Designing a minibinder against a Bacteroidales ATP-binding protein

This site on an ATP-binding protein from Bacteroidales mixes two kinds of chemistry. Nonpolar side chains on strands and helices lie beside charged residues and exposed backbone, so a binder must cover a greasy surface without leaving polar groups stranded. All structures and effects on binding here are a computer model's estimates, and none has been measured.

Target sequence: MEVDFVLNRPPYRVYIQSAFHMPTPEKEQQERRPLLSINDHFRKIVIVGDDIHRKEDELGVLTIGLLDFLTDKNLLEQG

Starting binder, 90 residues: SVFTRRGDRSIRETKRKLREIGSDDSRRLLEILERAERGDLTLEEVQEHAEFLREFIRARYGSRDPEDEKLIELGTFVIIALAIIEWELQ

Predicted structure:
């Protein structure tokens, strides 16, 4: 498996990449690629060091800032 | 488990970088990561370390000190591991 972390607790599974800096679209795509290669419907998250508005793309990959991730204690419980 | 094959490589690199820094802060992060890797943490310990890491990161966020930036990056990896372990132990 090519991602950093997998939380595997049925019925939930969450795939997580840690990408502290994504300063360019090329770097962002590089970090998202392993998640996109997973052909299932489970939650896919990229955590970045920047303080951004969390965003979810059309393929369901959530990109969330580190401080936002630290604050949202329910994030991993929602699949 | 919370760690994949890529995750194992990332753990080795994170430990190497923490050893290179060699500060009291980096040594504490290293110990936490090694215990997380071994599965040697109770839920209470995970929660205590996670709170420490949140404060650790918040205190340094936005710092222009290169060592602080490195410590935040490495600490980010550690706290993600702790968050997942916390969820699994509940």
């Amino acid at each position: 498996m090519e991602v950093d972390f997998v939380l595997n607790r049925p019925p939930y599974r969450v795939y997580i990449q840690s990408a502290f800096h994504m300063p360019t679209p090329e770097k962002e795509q590089q970090e998202r690629r392993p998640l996109l290669s997973i052909n299932d419907h489970f939650r896919k998250i990229v955590i970045v060091g920047d303080d951004i508005h969390r965003k979810e793309d059309e393929l369901g990959v959530l990109t969330i800032g580190l401080l936002d991730f630290l604050t949202d204690k329910n994030l991993l419980e929602q699949g | 488990s919370v760690f994949t094959r890529r995750g194992d490589r990332s753990i080795r690199e994170t430990k190497r970088k923490l050893r290179e820094i060699g500060s009291d802060d980096s040594r504490r992060l290293l110990e936490i990561l090694e215990r997380a890797e071994r599965g040697d943490l109770t839920l209470e310990e995970v929660q205590e370390h996670a709170e420490f890491l949140r404060e650790f990161i918040r205190a340094r966020y936005g710092s222009r000190d290169p060592e602080d930036e490195k410590l935040i990056e490495l600490g980010t990896f550690v706290i993600i591991a702790l968050a997942i372990i916390e969820w699994e132990l509940q």

Every swap is in the binder and is made on the running best, which at first is the starting design.

1. Let's talk about Y61R/E88A. Binder Y61, in a loop, hydrogen-bonds to the backbone of target G49 and D51 and rests on target L67, while E88, in helix 4, lies against target L7. The pair is predicted to help binding and becomes the running best. R61 keeps the bond to G49 and forms a salt bridge with D51, and A88 only grazes the target. Binder T4 also gains a backbone pairing with target D4. A positive charge plausibly suits the acidic loop, and removing a carboxylate from beside a leucine may help too, but their shares cannot be separated.

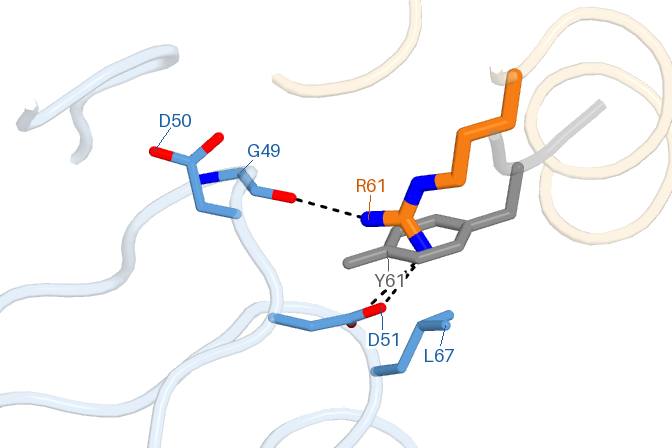
Y61R near target G49, D50, D51 and L67, with the old side chain in gray, the new one in orange and the target's residues in blue. Dashes in these pictures mark polar contacts in a single prediction; the text counts only contacts that most of the models share.

2. Binder A81, in helix 4, sits against target F5. Should A81L be adopted, the target is expected to be held more weakly, so alanine stays. Leucine still meets F5 but finds no new partner, and binder T4 and S10 lose hydrogen bonds to target D4. The extra bulk may push the neighboring parts of the interface apart.

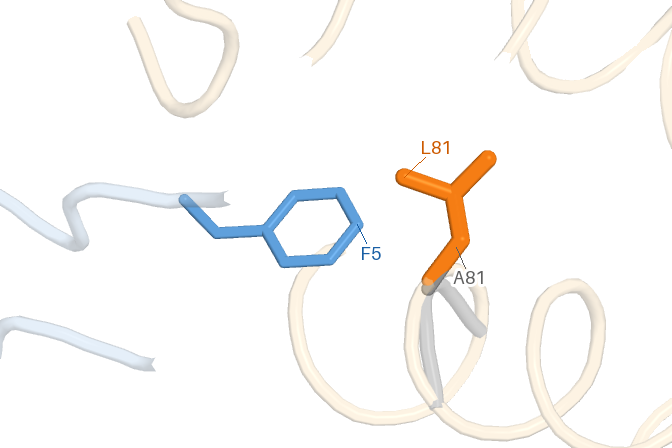
A81L beside target F5.

3. G7Y/R61K alters two binder loops: G7 lightly brushes target V3 and D4, and R61 bonds to target G49 and D51. In the predictions, the pair appears to compromise binding severely, and it is dropped. Y7 reaches target F5, but the binder's first strand loses hydrogen bonds to target V3 and V6, and K61 hardly contacts G49 or D51. Lysine may be unable to match arginine's reach and multiple hydrogen-bond donors, and tyrosine may distort the loop. Either could account for the loss.

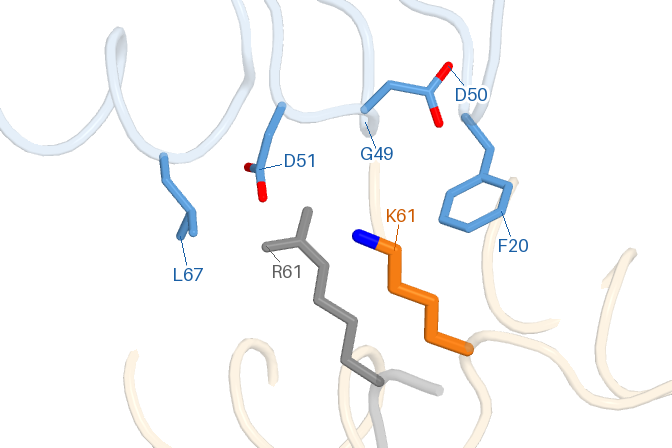
R61K with target G49, D50, D51 and L67.

4. I80M changes a helix 4 residue that nestles among target F5, I47 and L66. Seemingly, this variant's predicted affinity is lower than that of the running best, and isoleucine is kept. Methionine retains I47 and L66 and adds target V48, but it leaves F5, and binder T76 comes off L66. The compact, branched isoleucine probably fills this hollow better than a long, flexible chain.

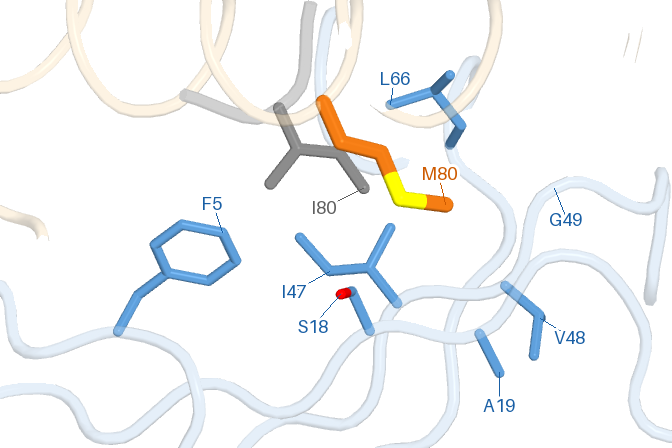
I80M among target F5, I47, V48 and L66.

5. E69D/I80L lies wholly in helix 4, where binder E69 skims target F20 and I80 contacts target F5, I47 and L66. If the pair is introduced, modelled binding weakens greatly, so neither swap is retained. D69 has no lasting contact, and L80 touches F5 and target F69 while giving up I47 and L66. A new salt bridge from binder E86 to target K73 does not make up the difference. As with methionine, side-chain shape may matter at position 80, though E69D could share the blame.

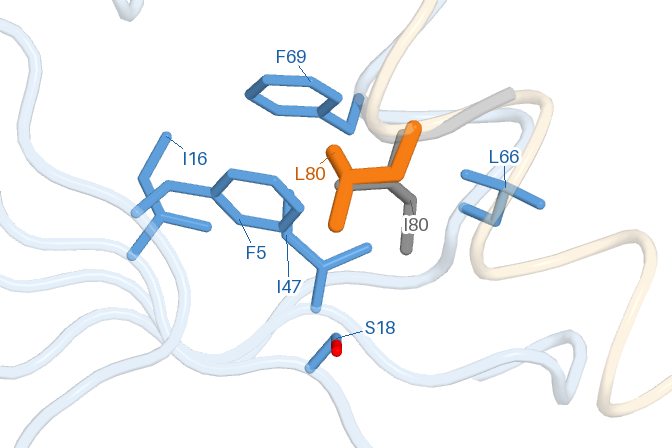
I80L among target F5, I47, L66 and F69.

6. Binder R61 holds target G49 and D51, whereas A88 is only just in contact with target L7 and R9. The R61H/A88Y variant is computed to be a weaker binder than the running best and is set aside. H61 leans on D51 and target L67 without the salt bridge or the bond to G49, and Y88 hydrogen-bonds to the backbone of target N8. Short and mostly uncharged, histidine is probably a poor substitute for arginine here, although the effect of Y88 is not isolated.

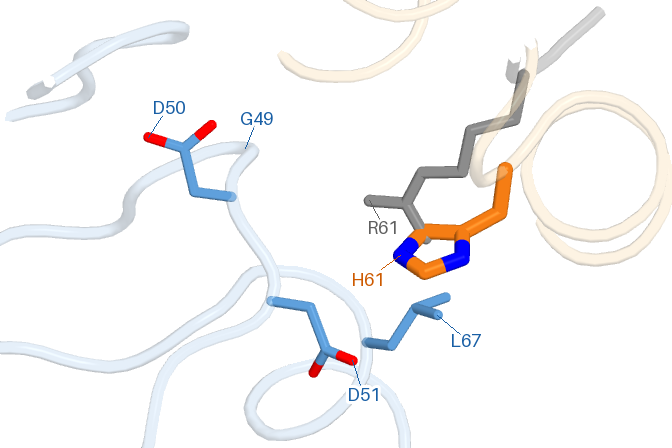
R61H with target G49, D50, D51 and L67.

7. Let's talk about V2A, near the binder's N-terminus, where V2 pairs with target V6 through the backbone. It is predicted to hurt binding, so valine remains. A2 makes the same hydrogen bond, but binder T4 loses its backbone pairing with target D4 and its contact with target F5. Valine favors an extended chain more than alanine does, which may steady the adjoining strand. That is tentative, since unrelated swaps also disturb T4.

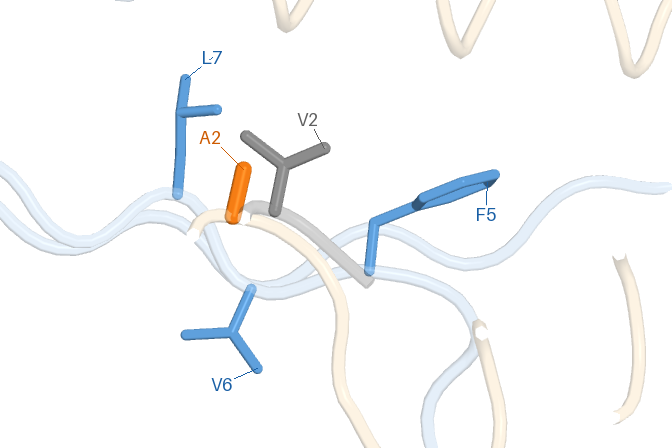
V2A alongside target F5, V6 and L7.

8. Binder R58, in helix 3, has no consistent contact with the target. Should R58M be adopted, the model expects the target to be held more tightly, and this variant becomes the running best. M58 settles onto target L67. The likely gain comes from covering an exposed leucine with a flexible nonpolar chain, at no cost to existing contacts.

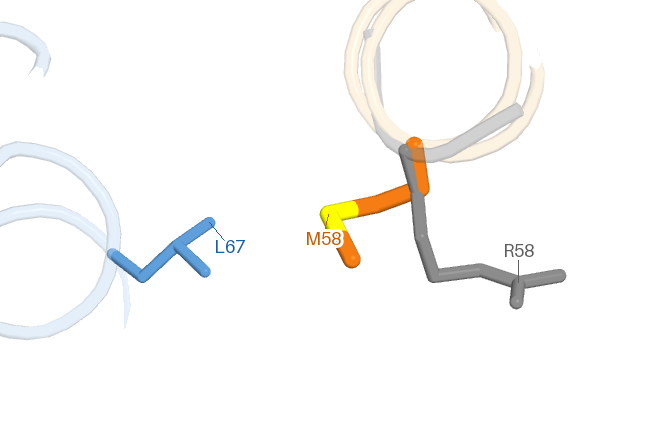
R58M next to target L67.

9. I84T/W87Y sits toward the end of helix 4. Binder I84 touches target F5 and I16, and W87 lies on target L76 and E77 and makes a hydrogen bond with target R9 involving the backbone. The pair appears to be neutral in the predictions and is not carried forward. T84 makes only faint contact, while Y87 keeps R9 and L76, touches target L7 and bonds to the backbone of target D72 and K73. The new polar bonds may offset lost packing, or both positions may simply be tolerant.

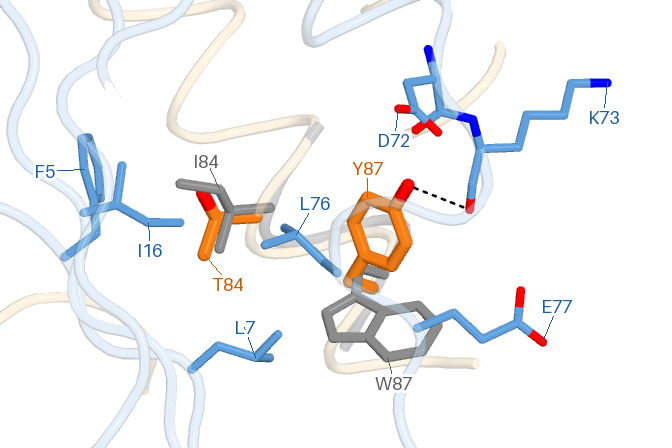
I84T/W87Y with target F5, L7, I16, D72, K73, L76 and E77.

10. R6I falls in the binder's first strand, where R6 lies along target E2, V3 and D4 and forms a salt bridge with D4. Seemingly, the variant's computed affinity is higher, and it takes over as the running best. I6 packs against target F5, and the strand changes register: binder V2 releases target V6, binder S1 and F3 hydrogen-bond to target N8, and V2 meets target R9. Isoleucine suits both a strand and an aromatic neighbor, so it probably anchors an alignment worth more than the lost salt bridge.

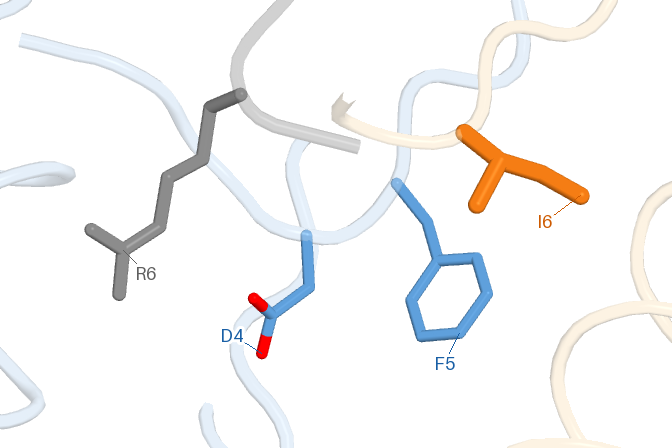
R6I with target D4 and F5, the old binder laid onto the new pose.

11. Binder I6 rests on target F5, and S10, in helix 1, hydrogen-bonds to target D4. If I6H/S10L is introduced, binding is predicted to weaken, so the running best stands. H6 turns to target E2, V3 and D4 and bonds to D4, while L10 merely touches D4. The bonds to target N8 disappear, and binder V2 pairs with target V6 again. Without a nonpolar anchor on F5, the strand apparently slides back, though this pair alone cannot show which swap is responsible.

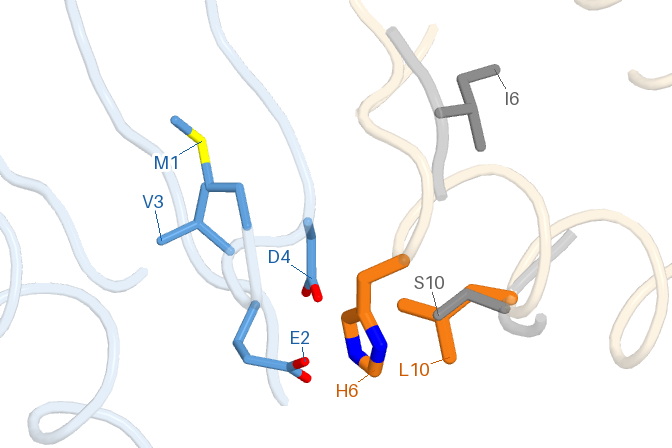
I6H/S10L with target M1, E2, V3 and D4, the old binder laid onto the new pose.

12. I6H alone replaces the isoleucine on target F5 and leaves binder S10 intact. This variant is modelled as a much weaker binder than the running best and is discarded. H6 contacts target V6 instead, and the bonds to target N8 are again lost, despite a new salt bridge between binder R9 and target E2. Histidine is thus enough to upset the strand, which supports the anchoring role of isoleucine. The contacts do not explain why it costs more without S10L.

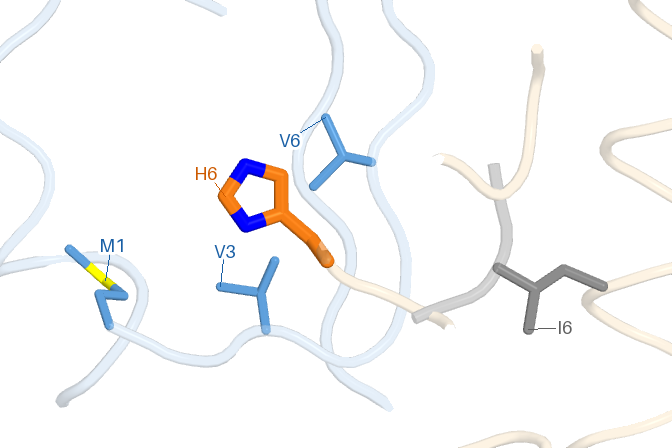
I6H with target M1, V3 and V6, the old binder laid onto the new pose.

13. Let's talk about F77H, in helix 4, where binder F77 lies against target D4 and F5. It is predicted to hurt binding badly, and phenylalanine stays. H77 hydrogen-bonds to target S18 but leaves both former partners, and binder S1 and F3 lose contacts with target N8. One polar bond is probably poor compensation for a nonpolar ring that covers F5 and may also brace the strand.

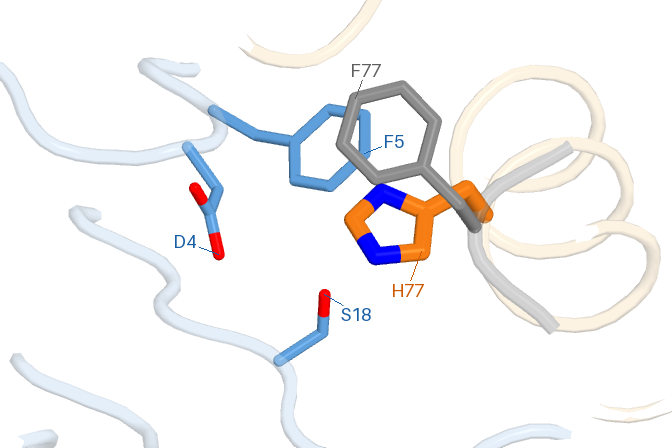
F77H with target D4, F5 and S18.

14. Binder R54, in helix 3, lies across target L70. Should R54Y be adopted, the target is expected to be held about equally tightly, so arginine is retained. Y54 contacts target L67 instead. Trading one leucine for another probably leaves a similar amount of nonpolar surface covered.

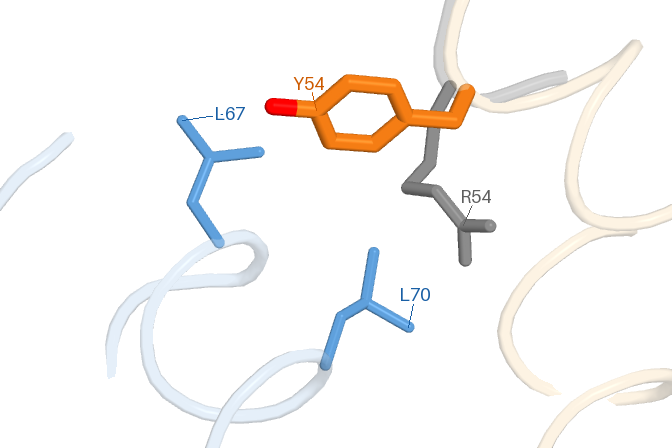
R54Y with target L67 and L70.

15. L89A trims a residue at the end of helix 4 that makes no persistent contact with the target. By the model's estimate it appears to be neutral, and it is not taken up. Alanine stays clear of the target as well, so the position likely contributes little to the interface.

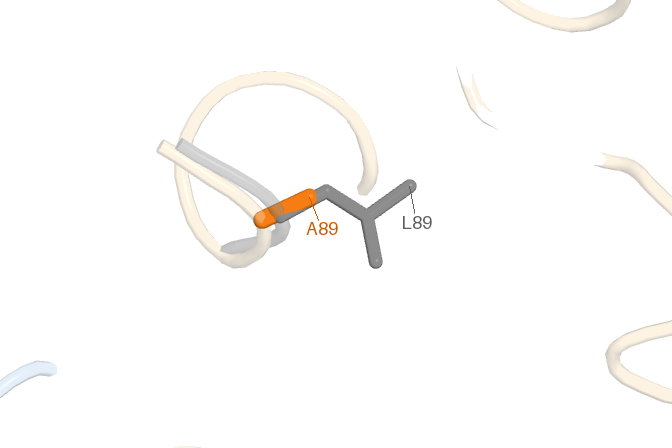
L89A, with no target residue near enough to be drawn.

16. S10L alone replaces the binder serine that touches and hydrogen-bonds to target D4. Seemingly, its predicted affinity is about the same as that of the running best, which keeps serine. L10 gives up the bond but packs against both D4 and target F5. The added nonpolar contact may roughly repay the lost polar one.

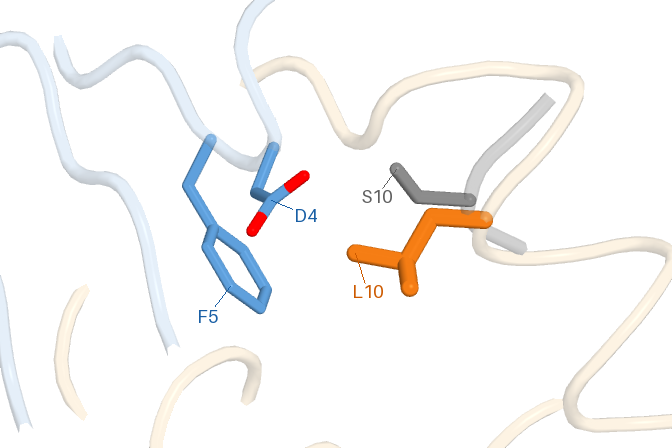
S10L with target D4 and F5.

17. Binder G7, between the first strand and helix 1, now pairs with target D4 through the backbone. If G7Q is introduced, computed binding weakens sharply, so glycine stays. Q7 keeps that pairing, touches target E2 and bonds to the backbone of target M1, but binder S1 loses its bond to target N8 and binder D8 its bond to target E2. The turn may need backbone angles that glycine adopts most easily, which would also fit the result for G7Y/R61K.

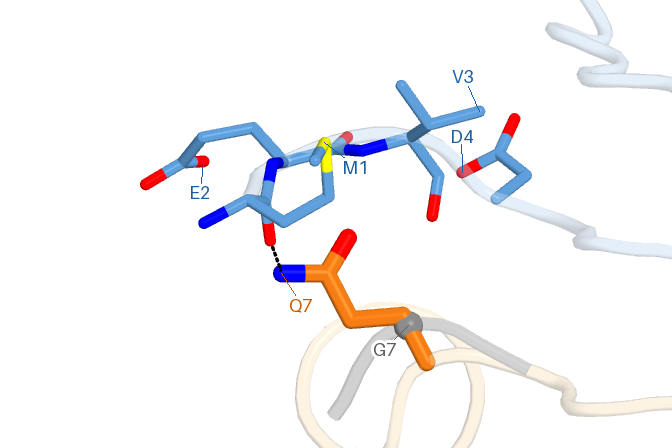
G7Q with target M1, E2, V3 and D4.

The best design overall carries R6I/R58M/Y61R/E88A. It is predicted to bind far better than the starting design, and its interface is modelled with confidence.

Final sequence: SVFTRIGDRSIRETKRKLREIGSDDSRRLLEILERAERGDLTLEEVQEHAEFLREFIMARRGSRDPEDEKLIELGTFVIIALAIIEWALQ

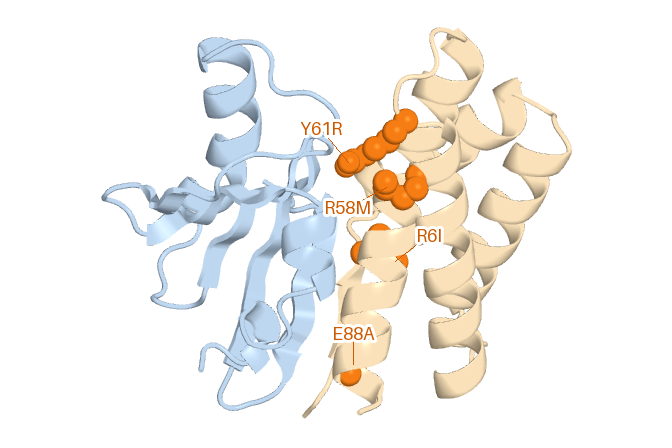
The whole final complex, with the target in pale blue, the binder in pale orange and the side chains that differ from the start as orange spheres.

The predictions favor a binder that pairs its first strand with the backbone of target D4, V6 and N8 and surrounds target F5 with well-fitted nonpolar side chains. That means isoleucine at binder position 6, phenylalanine at 77, isoleucine at 80 reaching target I47 and L66, and a small alanine at 81. Valine at binder position 2 and glycine at 7 appear to support the strand. Across the site, methionine at 58 is favored for covering target L67, and arginine at 61 for engaging target G49 and D51, although position 61 is only ever changed together with another.

The model tolerates the single swaps tried at binder positions 10, 54 and 89, and the paired swap at 84 and 87. It disfavors histidine at 6 or 77, extra bulk at 7 or 81, a reshaped side chain at 80 and, less certainly, lysine or histidine at 61. New hydrogen bonds or salt bridges that come at the expense of packing on target F5 or of the strand pairing are best avoided.